# Antibody Fv variants against a bacterial SnoaL-like domain-containing protein

The target was a bacterial SnoaL-like domain-containing protein: MNKQQKKVIENYIKAYNDFDINGMTKDLTENVVFENVSNGNVELRTEGIEEFTKQAELAKQYFTERKQTVEFWEFNNSKVTVGIDYKAVLAVDLPNGMKTGDILQLMGKSEFEFENGKIKSITDKS

Starting Fv, numbered sequentially along each chain: VH: QVQLVQSGAEVKKPGASVKVSCKAFGYSSTAHFIHWVRQAPGQGLEWVGWIDPGSGETRYAQKFQGRVTMTRDTSISTAYMELSRLRSDDTAVYYCARLNIGRWFISYSWGQGTMVTVSS VL: DIQMTQSPSSVSASVGDRVTIACQASQYLDRGPNWYQQRPGKAPQLLIYKGLLFKSGVPSRFSGSGSGTDFTLTINSLQPEDFATYYCQQDDTDTVTFGGGTKLEIK

This is the structural model for those sequences.
């Protein structure tokens, strides 16, 4: 169970890093819920694989390079928490003073909930 | 819901100064500038300037040069905007705003706004 | 500072209409302006960042176009939630300038 869950998540993260949207959705349920939480606020929510895919395609435009690196794992039955070190290279200028080619660095977590060997929810926390 | 918390409303006389604070909750290694934007009652948005809380570097809109000073206190994650020689047309809601960048999105967080009323 | 001239200052329209809002910069912009929506009593929300739709939930009926100094925001098939004030904004230099706003009202 932990080995299978770990493999699914590793494939998902690799697909994200490779800009491979099909690889990211391969092991998601049809009704997957994705949330991005920043400082306790839900900044983004998608419901179902269609909305998830649209957001994933949109997010590719922000970066020319992106990489989630796993720092730690916590397994609790159907829930898996993953510590993330994130590094990306901007594809666009931003009004906060960052420019194309600048490096974005952040630390966060991803919380995965499993149903029948597939991911039914993802919560990214920063 | 609000990631930036501003100081409370102020009533000032013409010729006085006002200092508005903006406390940023949470950490974001990607939030470089704190912008200040004002909106007079029934009017449009007007950019005042920005401060880089890391370096302390500032830029001000030409209209405010010589009257605005932006500072920060990194130990309490707080930015400040001080506007001097106030006049009645400085009456406005003053907002702070910060860009948020994540793995999946780019958005602005806005403070709740601080009403500054300048009257005799 | 770059001046941003926005027109019209207001427009009345019905649900289902197509609306265009113009924005003219006093200098050439390398990329298009940003576009914001503001509902009464709320902080502005970013719709378009330099010609790109910026966050999930911004409907495809919103689009930005134009180049150089002349830009437009187009809203196809207006919905009830689209009645708000719209601002263009440039940040091509290290300063920021907003247009005067366009209030979109229900007819």
């Amino acid at each position: 169970m932990n080995k299978q869950q770990k493999k699914v998540i590793e494939n998902y993260i690799k697909a994200y890093n490779d800009f491979d949207i099909n690889g990211m959705t391969k092991d998601l349920t049809e009704n997957v819920v994705f949330e991005n939480v920043s400082n306790g606020n839900v900044e983004l929510r998608t419901e179902g694989i269609e909305e998830f895919t649209k957001q994933a395609e949109l997010a590719k435009q922000y970066f020319t390079e992106r990489k989630q690196t796993v720092e730690f794992w916590e397994f609790n039955n159907s829930k898996v928490t993953v510590g993330i070190d994130y590094k990306a290279v901007l594809a666009v200028d931003l009004p906060n003073g960052m420019k194309t080619g600048d490096i974005l660095q952040l630390m966060g977590k991803s919380e995965f909930e499993f149903e029948n060997g597939k991911i039914k929810s993802i919560t990214d926390k920063s | 819901q609000v990631q930036l918390v501003q100081s409370g409303a102020e009533v000032k006389k013409p010729g006085a100064s006002v200092k508005v604070s903006c406390k940023a909750f949470g950490y974001s290694s990607t939030a470089h500038f704190i912008h200040w934007v004002r909106q007079a009652p029934g009017q449009g948005l007007e950019w005042v300037g920005w401060i880089d809380p890391g370096s302390g570097e500032t830029r001000y809109a030409q209209k405010f040069q010589g009257r605005v000073t932006m500072t920060r206190d990194t130990s309490i994650s707080t930015a400040y905007m001080e506007l001097s020689r106030l006049r009645s047309d400085d009456t406005a809601v003053y907002y702070c705003a910060r860009l948020n960048i994540g793995r999946w999105f780019i958005s602005y967080s806005w403070g709740q706004g601080t009403m500054v009323t300048v009257s005799s | 500072d770059i001046q941003m001239t926005q027109s019209p200052s207001s427009v009345s329209a019905s649900v289902g209409d197509r609306v265009t809002i113009a924005c003219q910069a006093s200098q050439y912009l390398d990329r298009g302006p940003n576009w914001y929506q503001q509902r009464p009593g709320k902080a502005p929300q970013l719709l378009i960042y330099k010609g790109l739709l910026f966050k999930s939930g911004v409907p495809s009926r919103f689009s930005g176009s134009g180049s150089g100094t002349d830009f437009t925001l187009t809203i196809n098939s207006l919905q009830p939630e689209d009645f708000a004030t719209y601002y263009c904004q440039q940040d091509d230099t290290d300063t920021v300038t907003f247009g005067g706003g366009t209030k979109l009202e229900i007819k």

All structures and outcomes were computed rather than measured, with each effect inferred by comparing predicted interfaces.

## VH Arg103Ile

The replacement VH Arg103Ile, in CDR-H3, gave a far poorer predicted binder. The arginine had formed a salt bridge with target Asp124, hydrogen-bonded to Gln68, Ser110 and the Lys109 backbone, and rested against Tyr86. The mutant could not be placed reliably, probably because a short hydrocarbon side chain cannot serve this polar site.

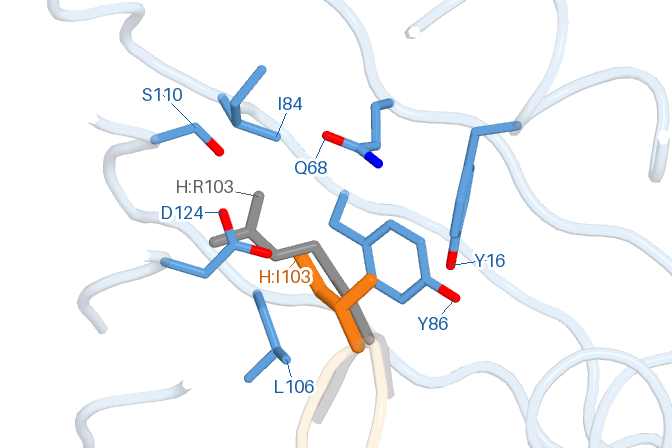
VH Arg103Ile, with the old side chain gray, the new one orange, and target residues including Gln68, Tyr86, Ser110 and Asp124 blue. Here and below, any dashes link polar atoms that lie close in one sampled model; the text counts only contacts that most of the models share.

## VH Thr30Met and VH Arg103Tyr

Pairing VH Thr30Met with VH Arg103Tyr made the Fv less likely to bind, by the model. No dependable pose emerged. VH Thr30, in CDR-H1, had only grazed target Asn96, Met98 and Leu104. Tyrosine can hydrogen-bond but cannot replace arginine's salt bridge with target Asp124, a plausible cause, although neither replacement was tested alone.

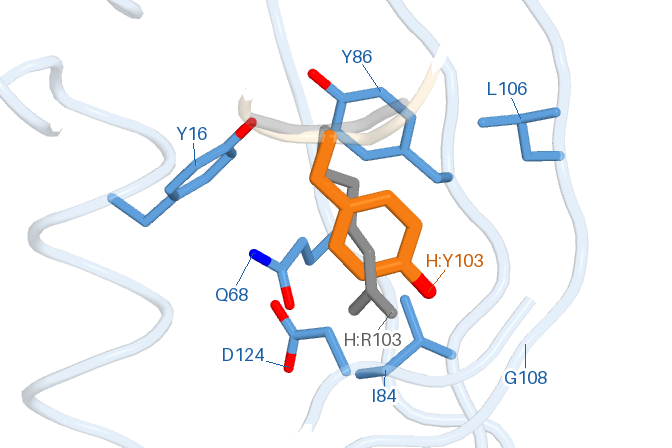
VH Arg103Tyr among target Tyr16, Gln68, Tyr86 and Asp124.

## VH Arg98Ile and VH Ser107Phe

With VH Arg98Ile and VH Ser107Phe, both in CDR-H3, the mutant was a much poorer predicted binder. The original residues had merely brushed target Asn39 and Glu43, respectively, so lost contacts hardly explained why the pose became uncertain. Removing a charge and adding bulk may have disturbed the loop's shape.

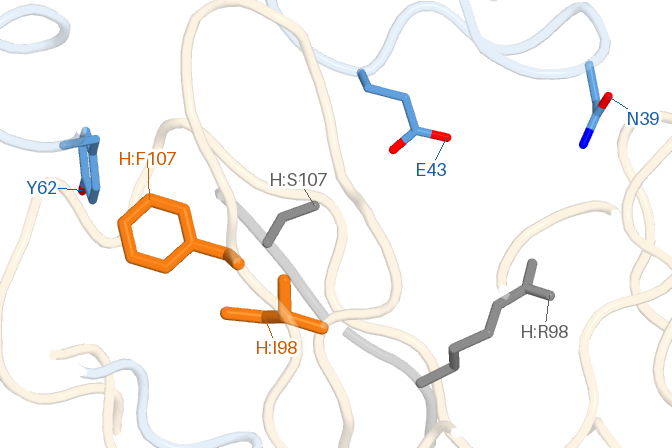
VH Arg98Ile and VH Ser107Phe with target Asn39, Glu43 and Tyr62.

## VH Leu99Pro

VH Leu99Pro produced a better predicted binder, which became the parent sequence. Leucine had lain against Leu94, Pro95 and Asn96 in a target loop, and proline kept the contacts with Pro95 and Asn96. VH Ile101 now reached those residues too, while VH Thr30 met target Leu106. Proline's restricted backbone may have held CDR-H3 in a shape suited to this loop.

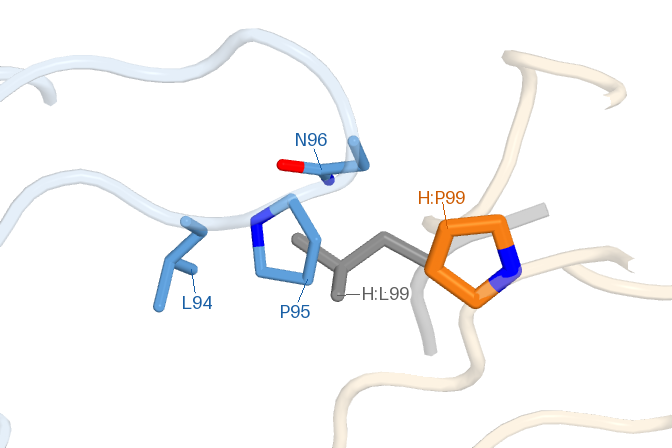
VH Leu99Pro beside target Leu94, Pro95 and Asn96.

## VH Arg103Phe and VL Ser56Gln

By the model, the mutant carrying VH Arg103Phe and VL Ser56Gln was far less likely to bind than the parent sequence. It had no reliable placement. VL Ser56 had touched target Leu44 and hydrogen-bonded to the Arg45 backbone. Its replacement may have contributed, but phenylalanine's inability to reproduce the arginine's polar bonds seemed the likelier cause.

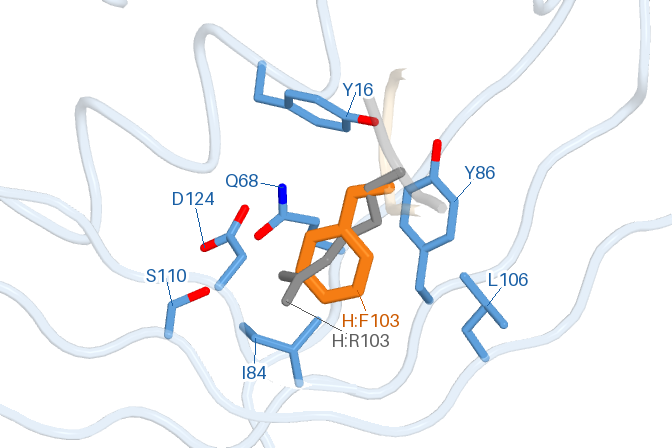
VH Arg103Phe among target Gln68, Tyr86, Ser110 and Asp124.

## VL Leu53Ile and VL Phe54Leu

The CDR-L2 replacements VL Leu53Ile and VL Phe54Leu yielded a poorer predicted binder. The positions traded partners on a target helix, VL residue 53 moving from Tyr62 to Leu58 and VL residue 54 doing the reverse. VL Tyr49 gained contacts, but these perhaps failed to offset losses such as that between VH Trp104 and target Ala59.

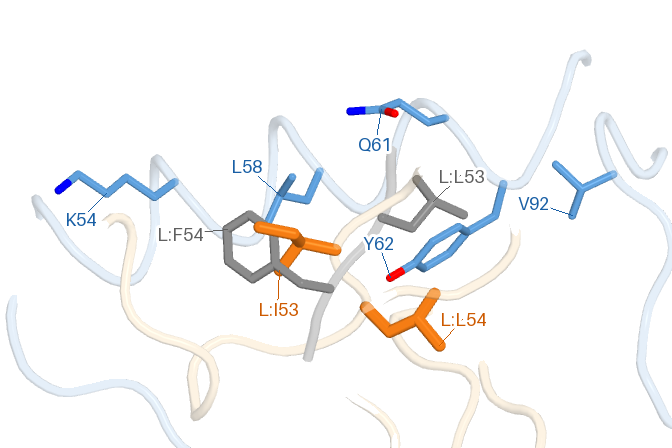
VL Leu53Ile and VL Phe54Leu near target Leu58, Gln61 and Tyr62.

## VH Gly102Phe

VH Gly102Phe left the Fv about as likely to bind, by the model, and was not kept. This CDR-H3 glycine had skimmed target Phe63, Leu104 and Leu106, whereas phenylalanine lay against Ser38 and Ser126. VH Val2 and VH Tyr27 meanwhile let go of target Asn39, so gains and losses may have cancelled.

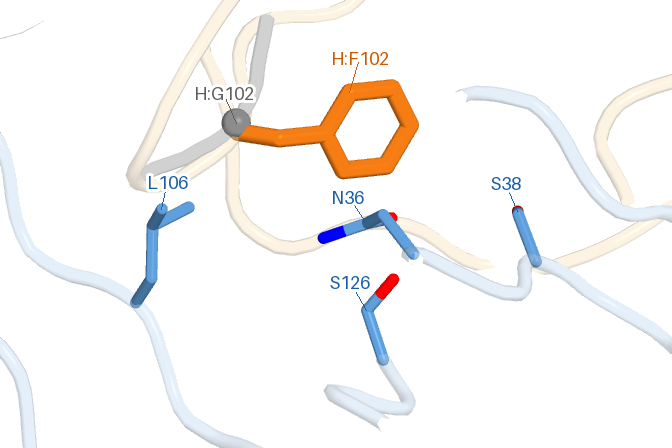
VH Gly102Phe with target Asn36, Ser38, Leu106 and Ser126.

## VL Leu53Thr and VL Lys55Glu

A poorer predicted binder resulted from VL Leu53Thr with VL Lys55Glu. The smaller, more polar threonine gave up leucine's packing against target Tyr62. Lysine had sat near target Glu43, while glutamate only grazed Gln55 and Leu58. Either reduced hydrophobic contact or the charge reversal near an acidic residue could have been responsible.

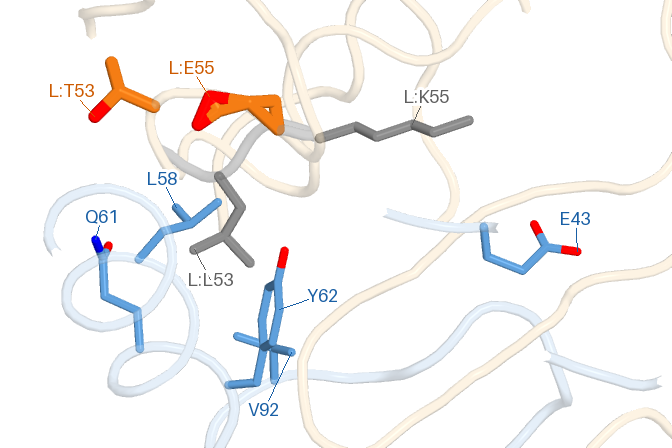
VL Leu53Thr and VL Lys55Glu near target Glu43, Leu58 and Tyr62.

## VH Ser28Tyr

VH Ser28Tyr, in CDR-H1, made binding less likely, by the model. Serine had lightly touched target Asn39, and tyrosine found no lasting partner. VH Val2 and VH Tyr27 also lost their contacts with that asparagine, suggesting that the large ring displaced this edge of the interface.

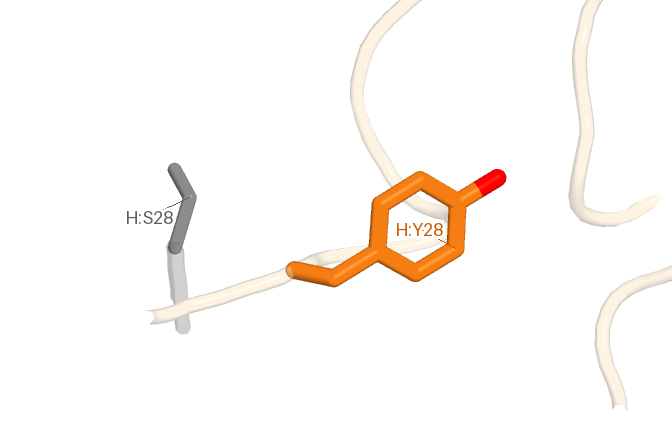
VH Ser28Tyr, with the old binder overlaid on the new pose and no target residue close enough to draw.

## VH Phe105Ala and VL Phe54Tyr

Together, VH Phe105Ala and VL Phe54Tyr made a better predicted binder, and both entered the parent sequence. Alanine gave up the VH ring's packing against target Asn36 and Glu43. VL residue 54 left target Leu58 to lie against Glu43, forming backbone-to-backbone hydrogen bonds with Leu44 and Arg45 on that strand.

The pose shifted, bringing VH Ser107 against target Glu43, and VH Ile101 and VL Arg31 against target Tyr62. Removing bulk may have allowed this rearrangement, but neither replacement could be credited alone.

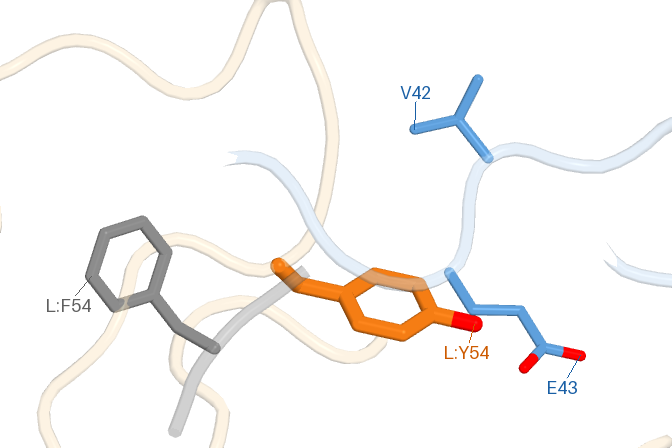
VL Phe54Tyr beside target Val42 and Glu43, with the old binder overlaid on the new pose.

## VH Trp104Met and VL Arg31Val

Combining VH Trp104Met with VL Arg31Val left the Fv much less likely to bind, by the model. Methionine still occupied the target pocket lined by Tyr16, Met24, Phe34 and Phe52, but lacked tryptophan's hydrogen bond to Asp124 and its contacts with Asn36 and Ala59. In CDR-L1, valine lost arginine's packing against target Leu58 and Tyr62, and the Fv moved. Both losses may have mattered.

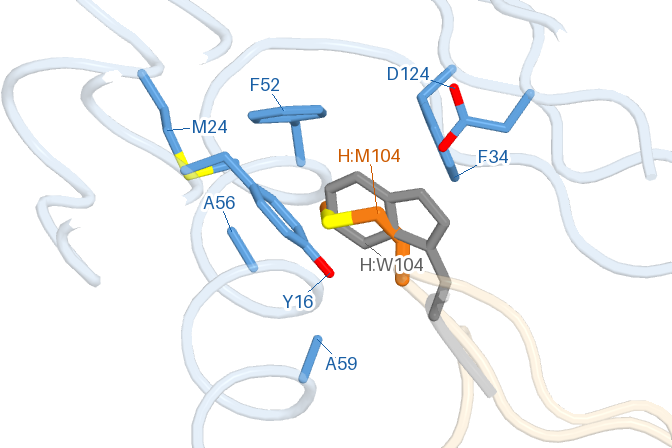
VH Trp104Met among target Tyr16, Met24, Phe34, Phe52 and Asp124.

## VH His32Leu

The VH His32Leu mutant was more likely to bind, by the model, and became the parent sequence. Histidine had made only glancing contact with target Asn96. Leucine formed a backbone-to-backbone hydrogen bond with it and rested against Gly97, while VH Thr30 gained target Met98. Since the new bond used the main chain, leucine probably helped by letting CDR-H1 settle closer.

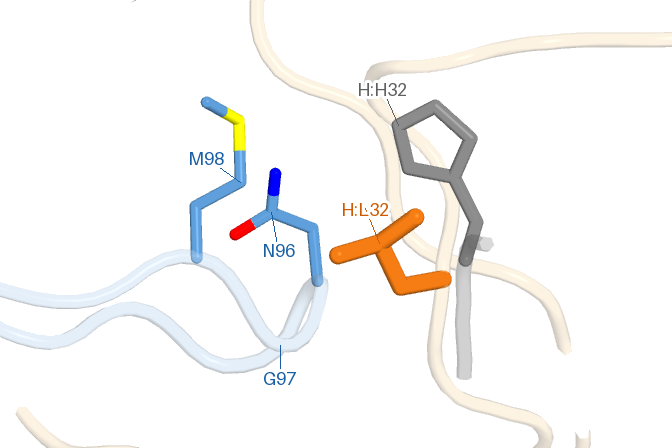
VH His32Leu beside target Asn96, Gly97 and Met98.

## VH Ala31Asp

VH Ala31Asp gave a poorer predicted binder. Alanine had brushed target Asn96, but aspartate made no consistent contact, and neighbouring VH Thr30 lost target Asn96, Met98 and Leu104. Despite some gains elsewhere, an unpartnered charge may have unsettled the fit of CDR-H1.

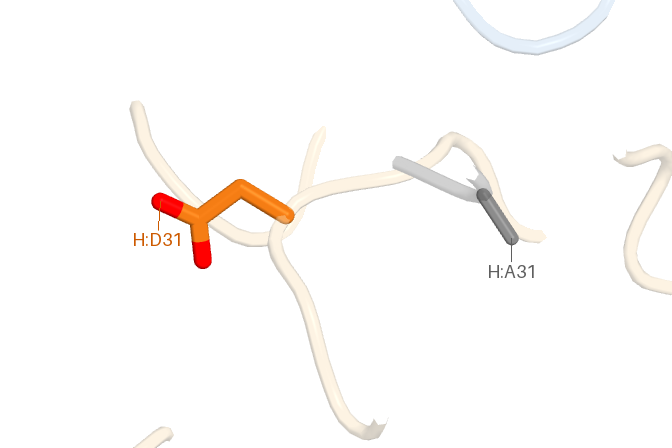
VH Ala31Asp, with the old binder overlaid on the new pose and no target residue near enough to show.

## VH Glu57Asp and VH Tyr108Leu

The Fv became a far poorer predicted binder with VH Glu57Asp and VH Tyr108Leu. Their marginal contacts, with target Lys99 and Pro95 respectively, disappeared. The pose also changed, and VH Leu32 lost its hydrogen bond to target Asn96 and its contact with Gly97. One or both original residues may therefore have supported the interface indirectly.

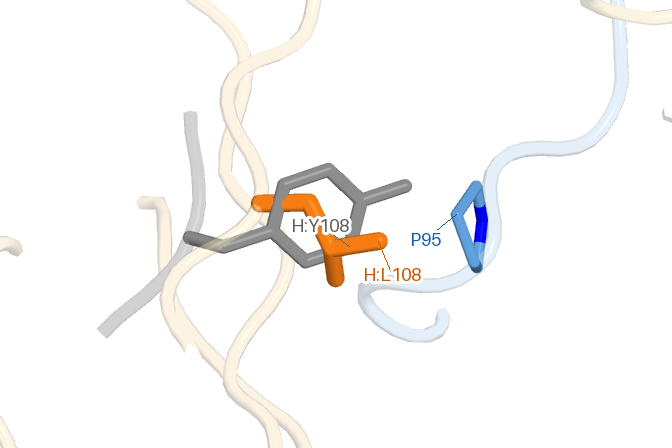
VH Tyr108Leu near target Pro95.

## VL Asp30Gln

VL Asp30Gln, in CDR-L1, gave a comparable predicted binder and was not carried forward. Both side chains only grazed target Gln61, consistent with a peripheral position. Added contacts elsewhere, including VL Leu52 against target Lys54, brought no clear benefit.

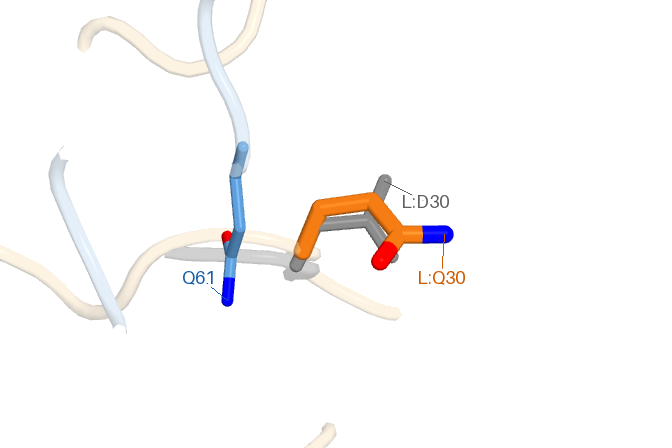
VL Asp30Gln near target Gln61.

## VH Arg103Ile and VH Ala105Trp

By the model, VH Arg103Ile with VH Ala105Trp made binding far less likely. No trustworthy pose was found. Isoleucine, which cannot pair with target Asp124, had already caused a large drop alone in the starting Fv. The effect of tryptophan, where alanine had skimmed target Leu44 and Tyr62, thus remained unresolved.

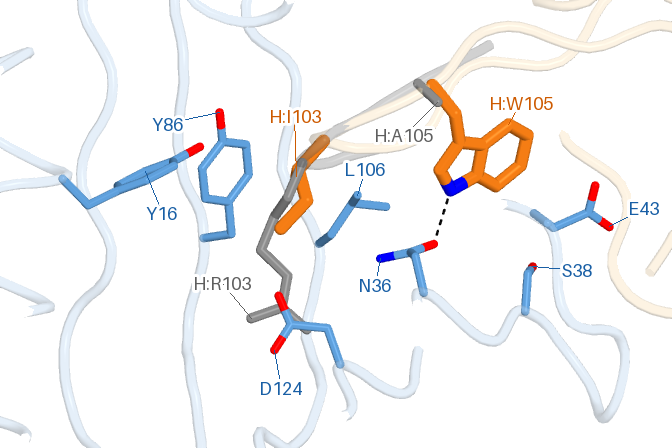
VH Arg103Ile and VH Ala105Trp with target Asn36, Glu43, Tyr86 and Asp124.

## VL Val96Tyr

The CDR-L3 replacement VL Val96Tyr produced a much poorer predicted binder. Tyrosine pressed against target Pro95, which valine had scarcely reached. However, VH Leu32 lost target Gly97, VH Ile101 lost target Asn96, and VH Trp104 lost target Asn36. The added bulk may have improved its own contact at the expense of the VH loops.

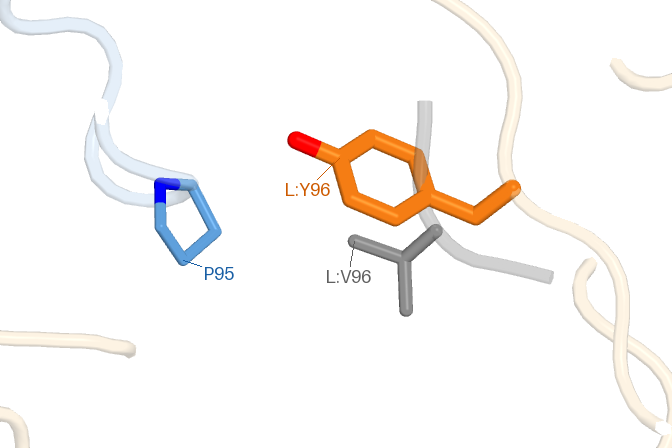
VL Val96Tyr beside target Pro95, with the old binder overlaid on the new pose.

## VH His32Leu, Leu99Pro and Phe105Ala with VL Phe54Tyr

The best design overall carried these four replacements and was a far better predicted binder than the start, with a confidently modelled interface.

Final sequence: VH: QVQLVQSGAEVKKPGASVKVSCKAFGYSSTALFIHWVRQAPGQGLEWVGWIDPGSGETRYAQKFQGRVTMTRDTSISTAYMELSRLRSDDTAVYYCARPNIGRWAISYSWGQGTMVTVSS VL: DIQMTQSPSSVSASVGDRVTIACQASQYLDRGPNWYQQRPGKAPQLLIYKGLLYKSGVPSRFSGSGSGTDFTLTINSLQPEDFATYYCQQDDTDTVTFGGGTKLEIK

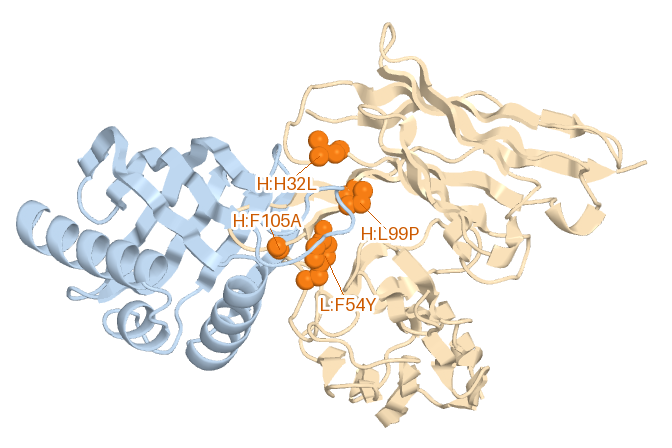
The final complex, with the target pale blue, the binder pale orange and side chains differing from the start as orange spheres.

The predictions favored two CDR-H3 anchors. VH Arg103 supplied a long, positive hydrogen-bond donor for target Gln68, Ser110 and Asp124, and every mutant lacking it fared worse. VH Trp104 offered a large aromatic ring for the hydrophobic pocket and another bond to target Asp124, although it was never replaced alone.

Along the target loop from Leu94 to Met98, the model preferred close backbone pairing and nonpolar side chains, as with VH Leu32 and VH Pro99. Near target Glu43, it favored small VH Ala105 together with aromatic VL Tyr54.

The predictions argued against bulky rings at VH 28 and VL 96, a negative charge at VH 31, and the paired changes that removed VL Leu53, VH Arg98 or VH Tyr108. They favored added contact only where the anchors and the fit against the target loop survived.